Engineer: The target is an ArsR family transcriptional regulator from Parasutterella: MVLTSLEQSLLVFKVLSDPNRLRLYWLLTHVGAAICVCEAMRVLDLPQYETSKHLKQLREAGLVEAEKRGRFVYYKVKTPVSSFVQGIAQAVNAIDPESFKEDKKRCKEICCCFSDEQEK

The starting binder is a nanobody, numbered sequentially rather than by an antibody scheme: QVQLVESGGALVQPGGSLRLSCAASGFTVLEYTMSWYRQAPGKEREWVAAIVPGVGITSYEDSVKGRFTISRDDARNTVYLQMNSLKPEDTAVYYCARLESFLGRRSYYWGQGTQVTVSS

Structure prediction before any mutation:
Amino acid sequence: MVLTSLEQSLLVFKVLSDPNRLRLYWLLTHVGAAICVCEAMRVLDLPQYETSKHLKQLREAGLVEAEKRGRFVYYKVKTPVSSFVQGIAQAVNAIDPESFKEDKKRCKEICCCFSDEQEK
Amino acid sequence: QVQLVESGGALVQPGGSLRLSCAASGFTVLEYTMSWYRQAPGKEREWVAAIVPGVGITSYEDSVKGRFTISRDDARNTVYLQMNSLKPEDTAVYYCARLESFLGRRSYYWGQGTQVTVSS
């Protein structure tokens, strides 16, 4: 079933209206690499099944894509992106970064994942 | 084979501007975090700026915020660093890098670097 452009846009807004999916999308738009479910669950401090469900919903909305690397599934922002999704990512980036401070802290501890980190 | 070739480095006066280019081959820049690093004589290589895959969220080291802009041209598979209001402390070899992350470990593919010298 092919969604209309309006229906696709509504799905994106609906998917991102959940706090945990918003946190996860913010994380993925700010990390420098794809991350696996195991990393994502620890960064968000959520159960694996819940984290996997959120990632699948983000994928179904066309915001992220999955890639198998051996036995792990990794998620990253979808490429290429529509102008609509580009605008959504810009709006998410405009959220006060203090809202994601703990997520960023845990990500640095667990997966060395932010694009602004010095090489170690 | 992954290759990164930087160009555009020059001698400029303080307050001047330069645009660095990083031509990539063997991969699609849109799909990876692309970064600029710099290394001044006698110092460790330090991160300058990054642009994340797809949606293109950018980030900058504090001392260059507002002066430097990272961008990419997906059609040319090229990453840029626009450097304005240059200062003597910006003198360094500038490196383009592709970030790769696997299981929380980061590795980089590096270019050969381009020399930027800011001096009267």

How does it sit?

Analyst: It has no reliable placement on the target. All structures and binding outcomes here are computed, not measured.

Engineer: Predict which way R106S, in the binder's CDR3, shifts affinity.

Analyst: Downward; predicted affinity drops. Serine removes a long, positive side chain, but neither design docks clearly enough to reveal a lost contact.

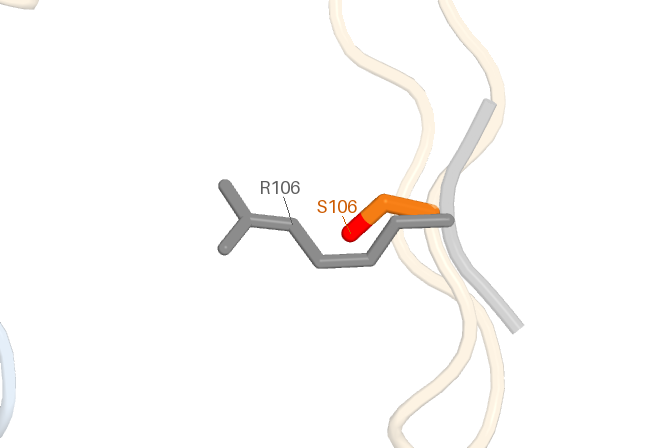
R106S, with the old side chain gray and the new orange; target residues, blue in close-ups, are too distant to appear here. These views use one predicted model apiece and draw its polar contacts as dashes; some don't hold up in repeat predictions, and the text doesn't count them.

Engineer: Before I order E31W+I57D+F102I, does it hurt binding?

Analyst: Yes, predicted binding suffers. CDR1 trades an acid for a bulky ring, CDR2 gains a charge and CDR3 loses an aromatic. Their effects can't be separated.

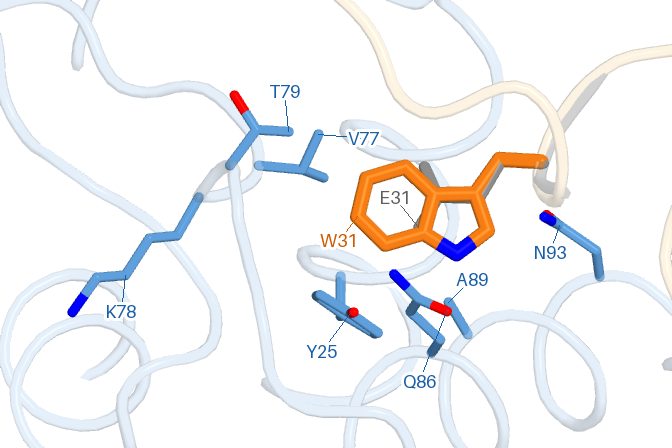
E31W, with target residues including Tyr25, Val77 and Gln86.

Engineer: Estimate whether S35E+S59N+Y108F improves, impairs or maintains binding.

Analyst: It likely impairs it. CDR1 gains an acid, CDR2 gains an amide and CDR3 loses a hydroxyl, with no dependable contacts to explain the predicted loss.

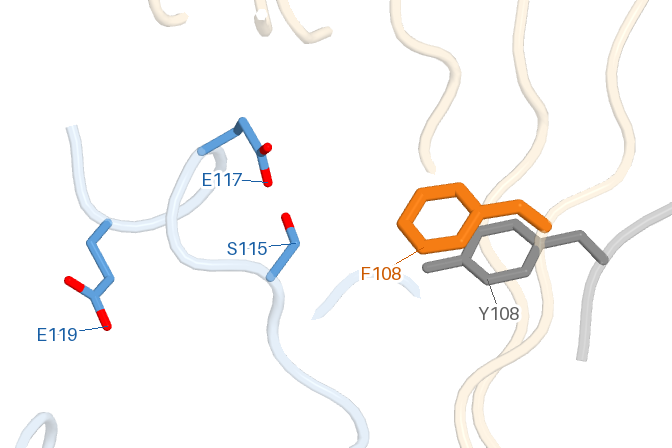
Y108F, with target Ser115, Glu117 and Glu119.

Engineer: Which way does P53A+E100D+R106P move affinity?

Analyst: Downward, by prediction. Proline leaves CDR2 and enters CDR3, where an acid also shortens. Both loops could change shape, but the placement remains uncertain.

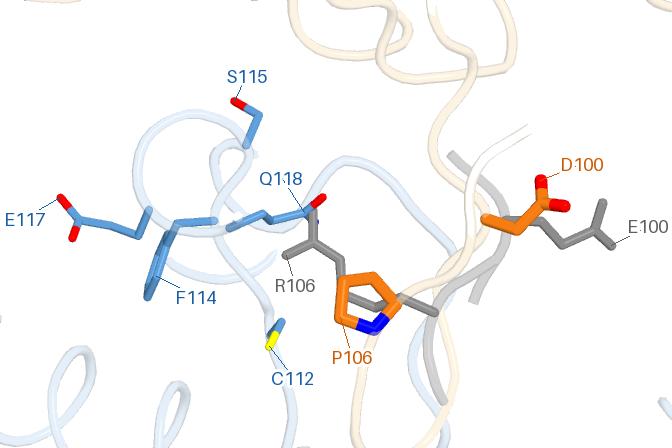
R106P and E100D, with target residues including Cys112, Phe114 and Glu117.

Engineer: Does L99Y hurt binding?

Analyst: No, it's predicted to be essentially neutral. A larger, aromatic side chain in CDR3 doesn't settle the docking, and the starting design stays the parent.

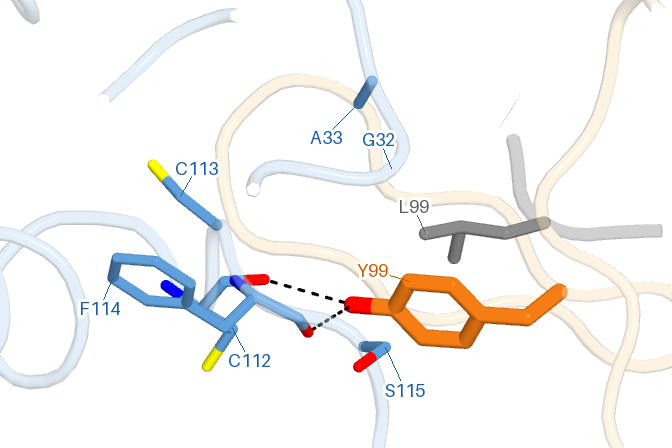
L99Y, with target residues including Gly32, Cys113 and Phe114.

Engineer: Estimate the effect of V52T+L103R+R106Y.

Analyst: It's expected to impair binding. Hydrophobic residues in CDR2 and CDR3 turn polar or charged, while Arg106 turns aromatic. No trustworthy pose shows which matters.

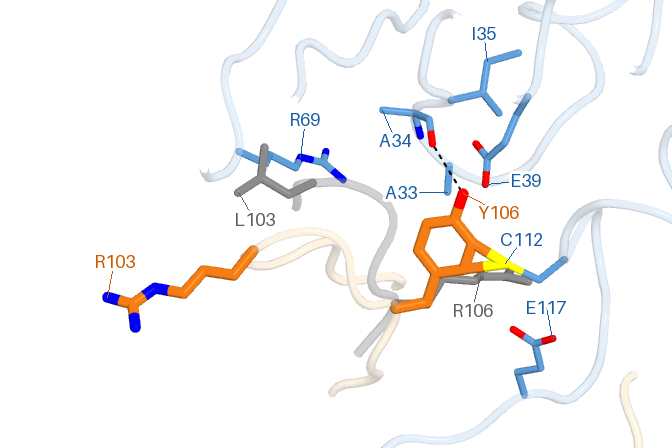
R106Y and L103R, with target residues including Ala34, Glu39 and Arg69.

Engineer: Predict the direction for V52I.

Analyst: Neither direction; modelled affinity is about unchanged. One extra carbon in CDR2 leaves the placement unresolved, and the parent keeps valine.

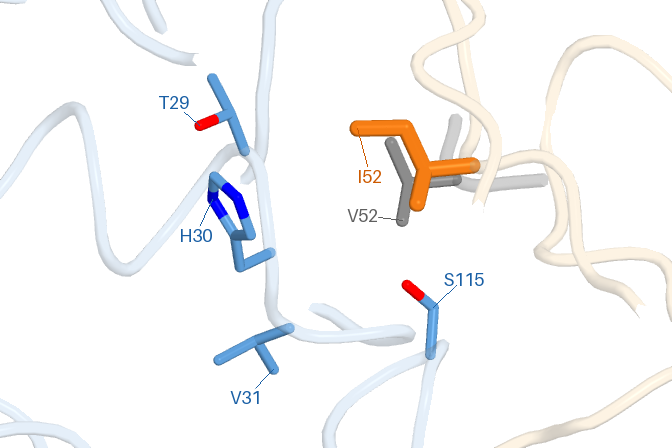
V52I, with target Thr29, His30, Val31 and Ser115.

Engineer: Before L99T+R106W+Y108K goes on the order sheet, does it hurt?

Analyst: Yes, computed binding weakens. CDR3's positive charge moves, a bulky ring takes its place, and position 99 turns polar. There are no reliable contacts to interpret.

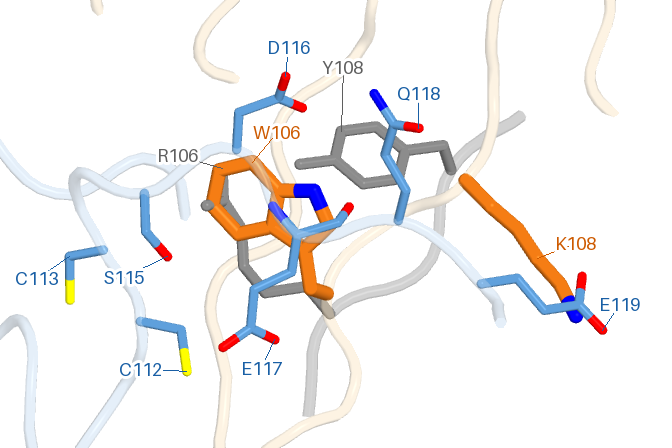
R106W and Y108K, with target residues including Cys112, Asp116 and Glu119.

Engineer: Does L99D+L103H+R106F improve, impair or maintain binding?

Analyst: It impairs predicted binding. CDR3 loses two leucines and its position 106 arginine, still without clear docking. Every mutant replacing Arg106 so far fares worse, though only R106S isolates that position.

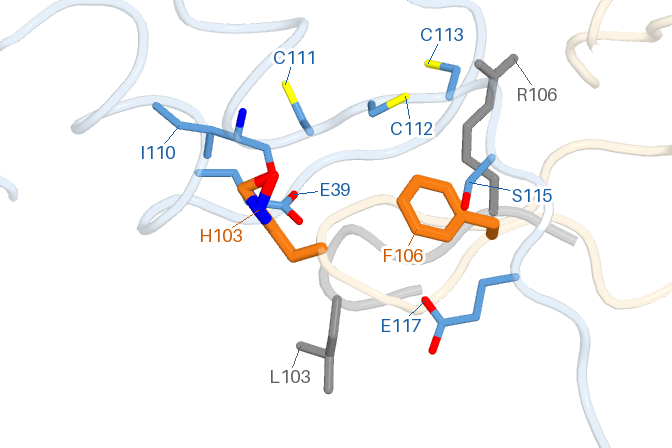
R106F and L103H, with target residues including Glu39, Ile110 and Cys112.

Engineer: Which way does P53A alone shift affinity?

Analyst: Upward; predicted affinity rises, and this becomes the parent. The binder now has a defined pose, with Ala53 in CDR2 just grazing target Val77 and Thr79. Such light contact suggests the benefit comes from releasing proline's backbone constraint. Earlier, E100D+R106P apparently masked it.

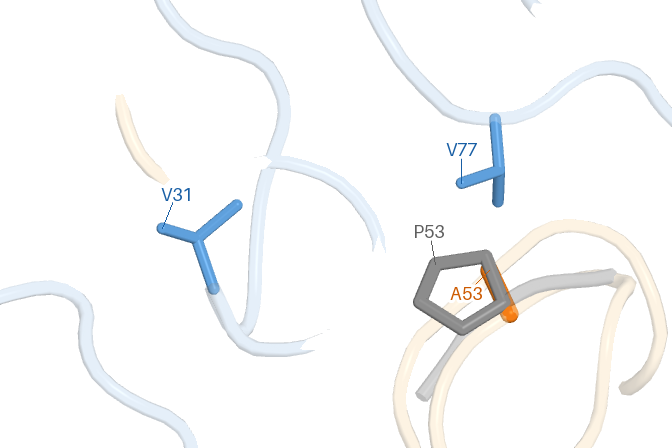
P53A, with target Val31 and Val77.

Engineer: Would A53F+S101W+Y108R hurt binding?

Analyst: Yes, predicted binding suffers badly. In the parent, Ala53 brushes the target, Ser101's backbone hydrogen-bonds to target Arg69, and Tyr108 rests against target Glu119. The mutant loses its defined pose. Large rings replacing small side chains may crowd the interface, but no single mutation can be blamed.

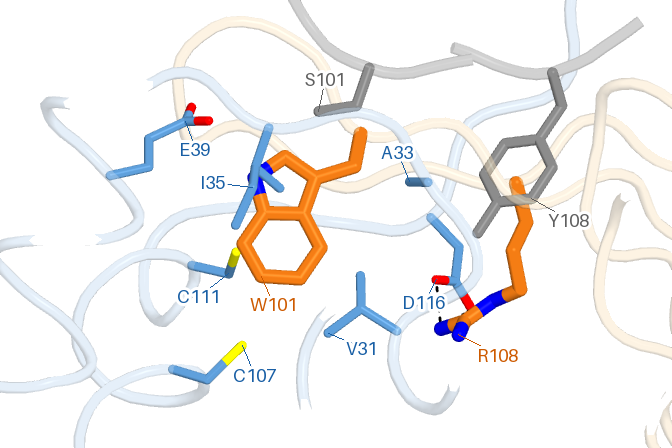
S101W and Y108R, with target residues including Ala33, Glu39 and Asp116.

Engineer: Estimate what F102Y does.

Analyst: It's predicted to improve binding, and it joins P53A in the parent. Phe102 in CDR3 lies against target Tyr74, whereas tyrosine lies against target Arg69. Its hydroxyl-bearing ring may suit that charged neighbour. The gain comes despite binder Val55 losing contact with target Thr29.

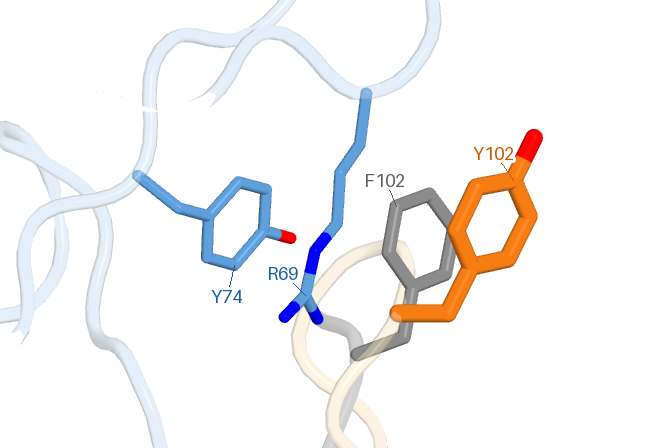
F102Y, with target Arg69 and Tyr74.

Engineer: Predict the direction for L99Y on this parent.

Analyst: Downward; computed affinity drops. Leu99 touches target Gly32 and Ala33, while tyrosine keeps only Gly32, although binder Val55 regains target Thr29. Since this mutation was neutral earlier, the ring's fit probably depends on the surrounding pose.

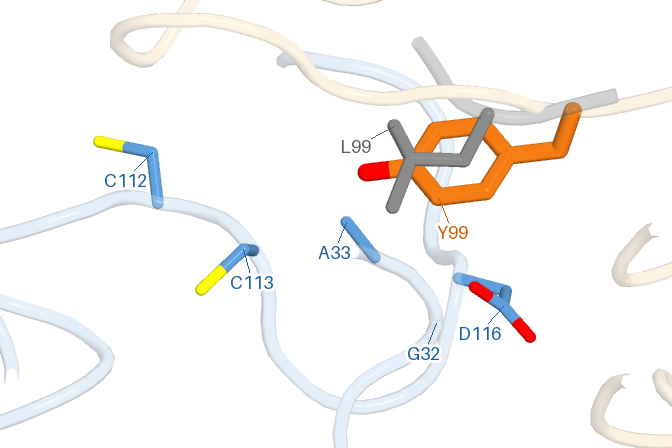
L99Y, with target residues including Gly32, Ala33 and Cys113.

Engineer: Before I order R106F, does it hurt?

Analyst: Yes, modelled binding falls sharply. Arg106 forms a salt bridge with target Glu39, which phenylalanine cannot do, and the mutant has no dependable placement. That charge pair plausibly helps anchor this parent.

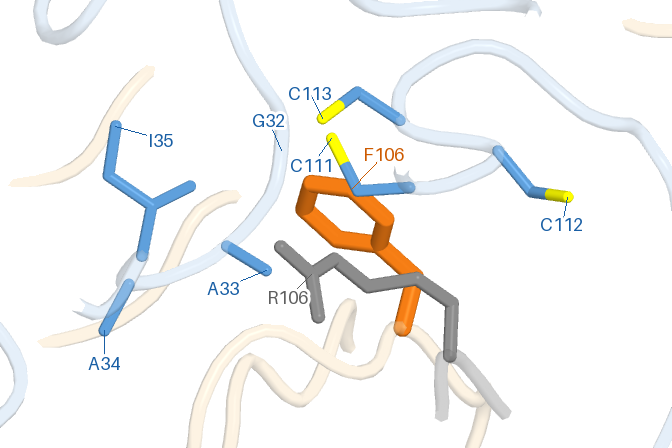
R106F, with target residues including Ala33, Ile35 and Cys112.

Engineer: Does S101W alone improve, impair or maintain binding?

Analyst: It's expected to impair it greatly. Ser101 hydrogen-bonds to the backbone of target Ala34, and its own backbone bonds to target Arg69. With tryptophan, the docking becomes uncertain. It lacks serine's hydroxyl and is probably too large, consistent with the earlier mutant containing it.

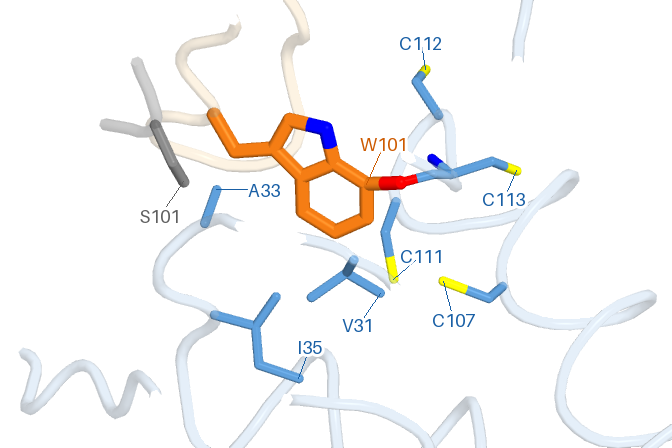
S101W, with target residues including Val31, Ala33 and Ile35.

Engineer: Which way does L99Y+L103G+G104K shift affinity?

Analyst: Strongly upward in the prediction, making this the parent. Previously, Leu99 touched target Gly32 and Ala33, Leu103 lay against target Phe72, and the backbones of Leu103 and Gly104 bonded to target Tyr74.

Now the pose shifts. Tyr99 nestles against target Cys113 and Phe114 and hydrogen-bonds to their backbone. Gly103 makes backbone-to-backbone bonds with target Ala34 and Cys112, and Lys104 lies along target Ile110 and Cys112. Binder Thr33 and Trp47 close around target Phe114, whose backbone bonds to binder Tyr37. Ser101 gives up its bond to target Arg69.

Glycine may let the loop approach more closely, while lysine's long carbon chain offers packing surface. These mutations arrive together, so none gets individual credit.

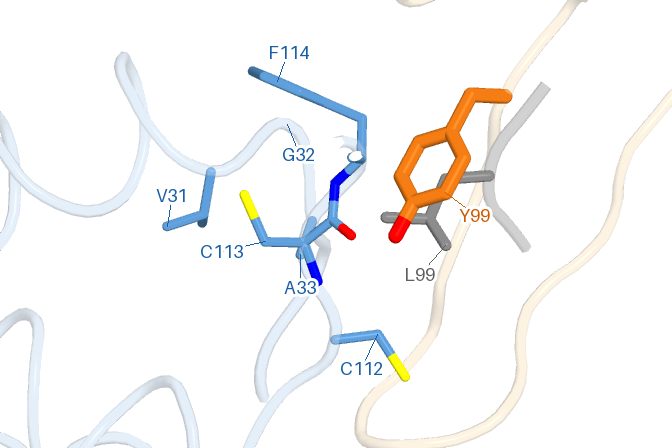
L99Y, with target residues including Cys112, Cys113 and Phe114.

Engineer: Which design is best overall?

Analyst: P53A+L99Y+F102Y+L103G+G104K, predicted to bind far better than the start, with moderate confidence in its interface: QVQLVESGGALVQPGGSLRLSCAASGFTVLEYTMSWYRQAPGKEREWVAAIVAGVGITSYEDSVKGRFTISRDDARNTVYLQMNSLKPEDTAVYYCARYESYGKRRSYYWGQGTQVTVSS

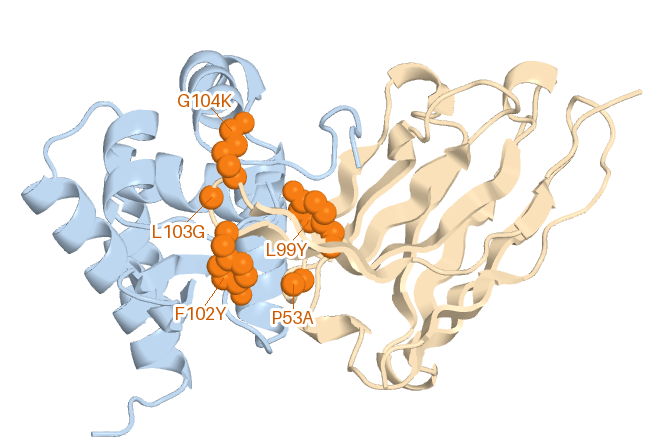
The final complex, target pale blue and binder pale orange, with side chains differing from the start as orange spheres.

Engineer: What does this target want from a binder?

Analyst: The predictions favor a largely aromatic cradle for target Phe114, built from binder Thr33, Trp47, Ala50 and Tyr99, with Tyr37 bonding to its backbone. In CDR2, hydrophobic Val52, Val55 and Ile57 cover the target's helical surface around Thr29 and Ala89, and alanine is preferred to proline at 53.

In CDR3, they favor small residues at 101 and 103, whose backbones pair with target Ala34, alongside lysine at 104. Tyrosines supply both rings and hydroxyls: in the final pose Tyr102 hydrogen-bonds to target Glu67 and Arg69, and Tyr108 to target Gln118.

They discourage tryptophan at 101 and replacing Arg106, although that arginine ends up against target Cys112 rather than paired with Glu39. Tyrosine at 99 is favored only in company with the changes at 103 and 104, so that stretch of loop is best judged as a unit.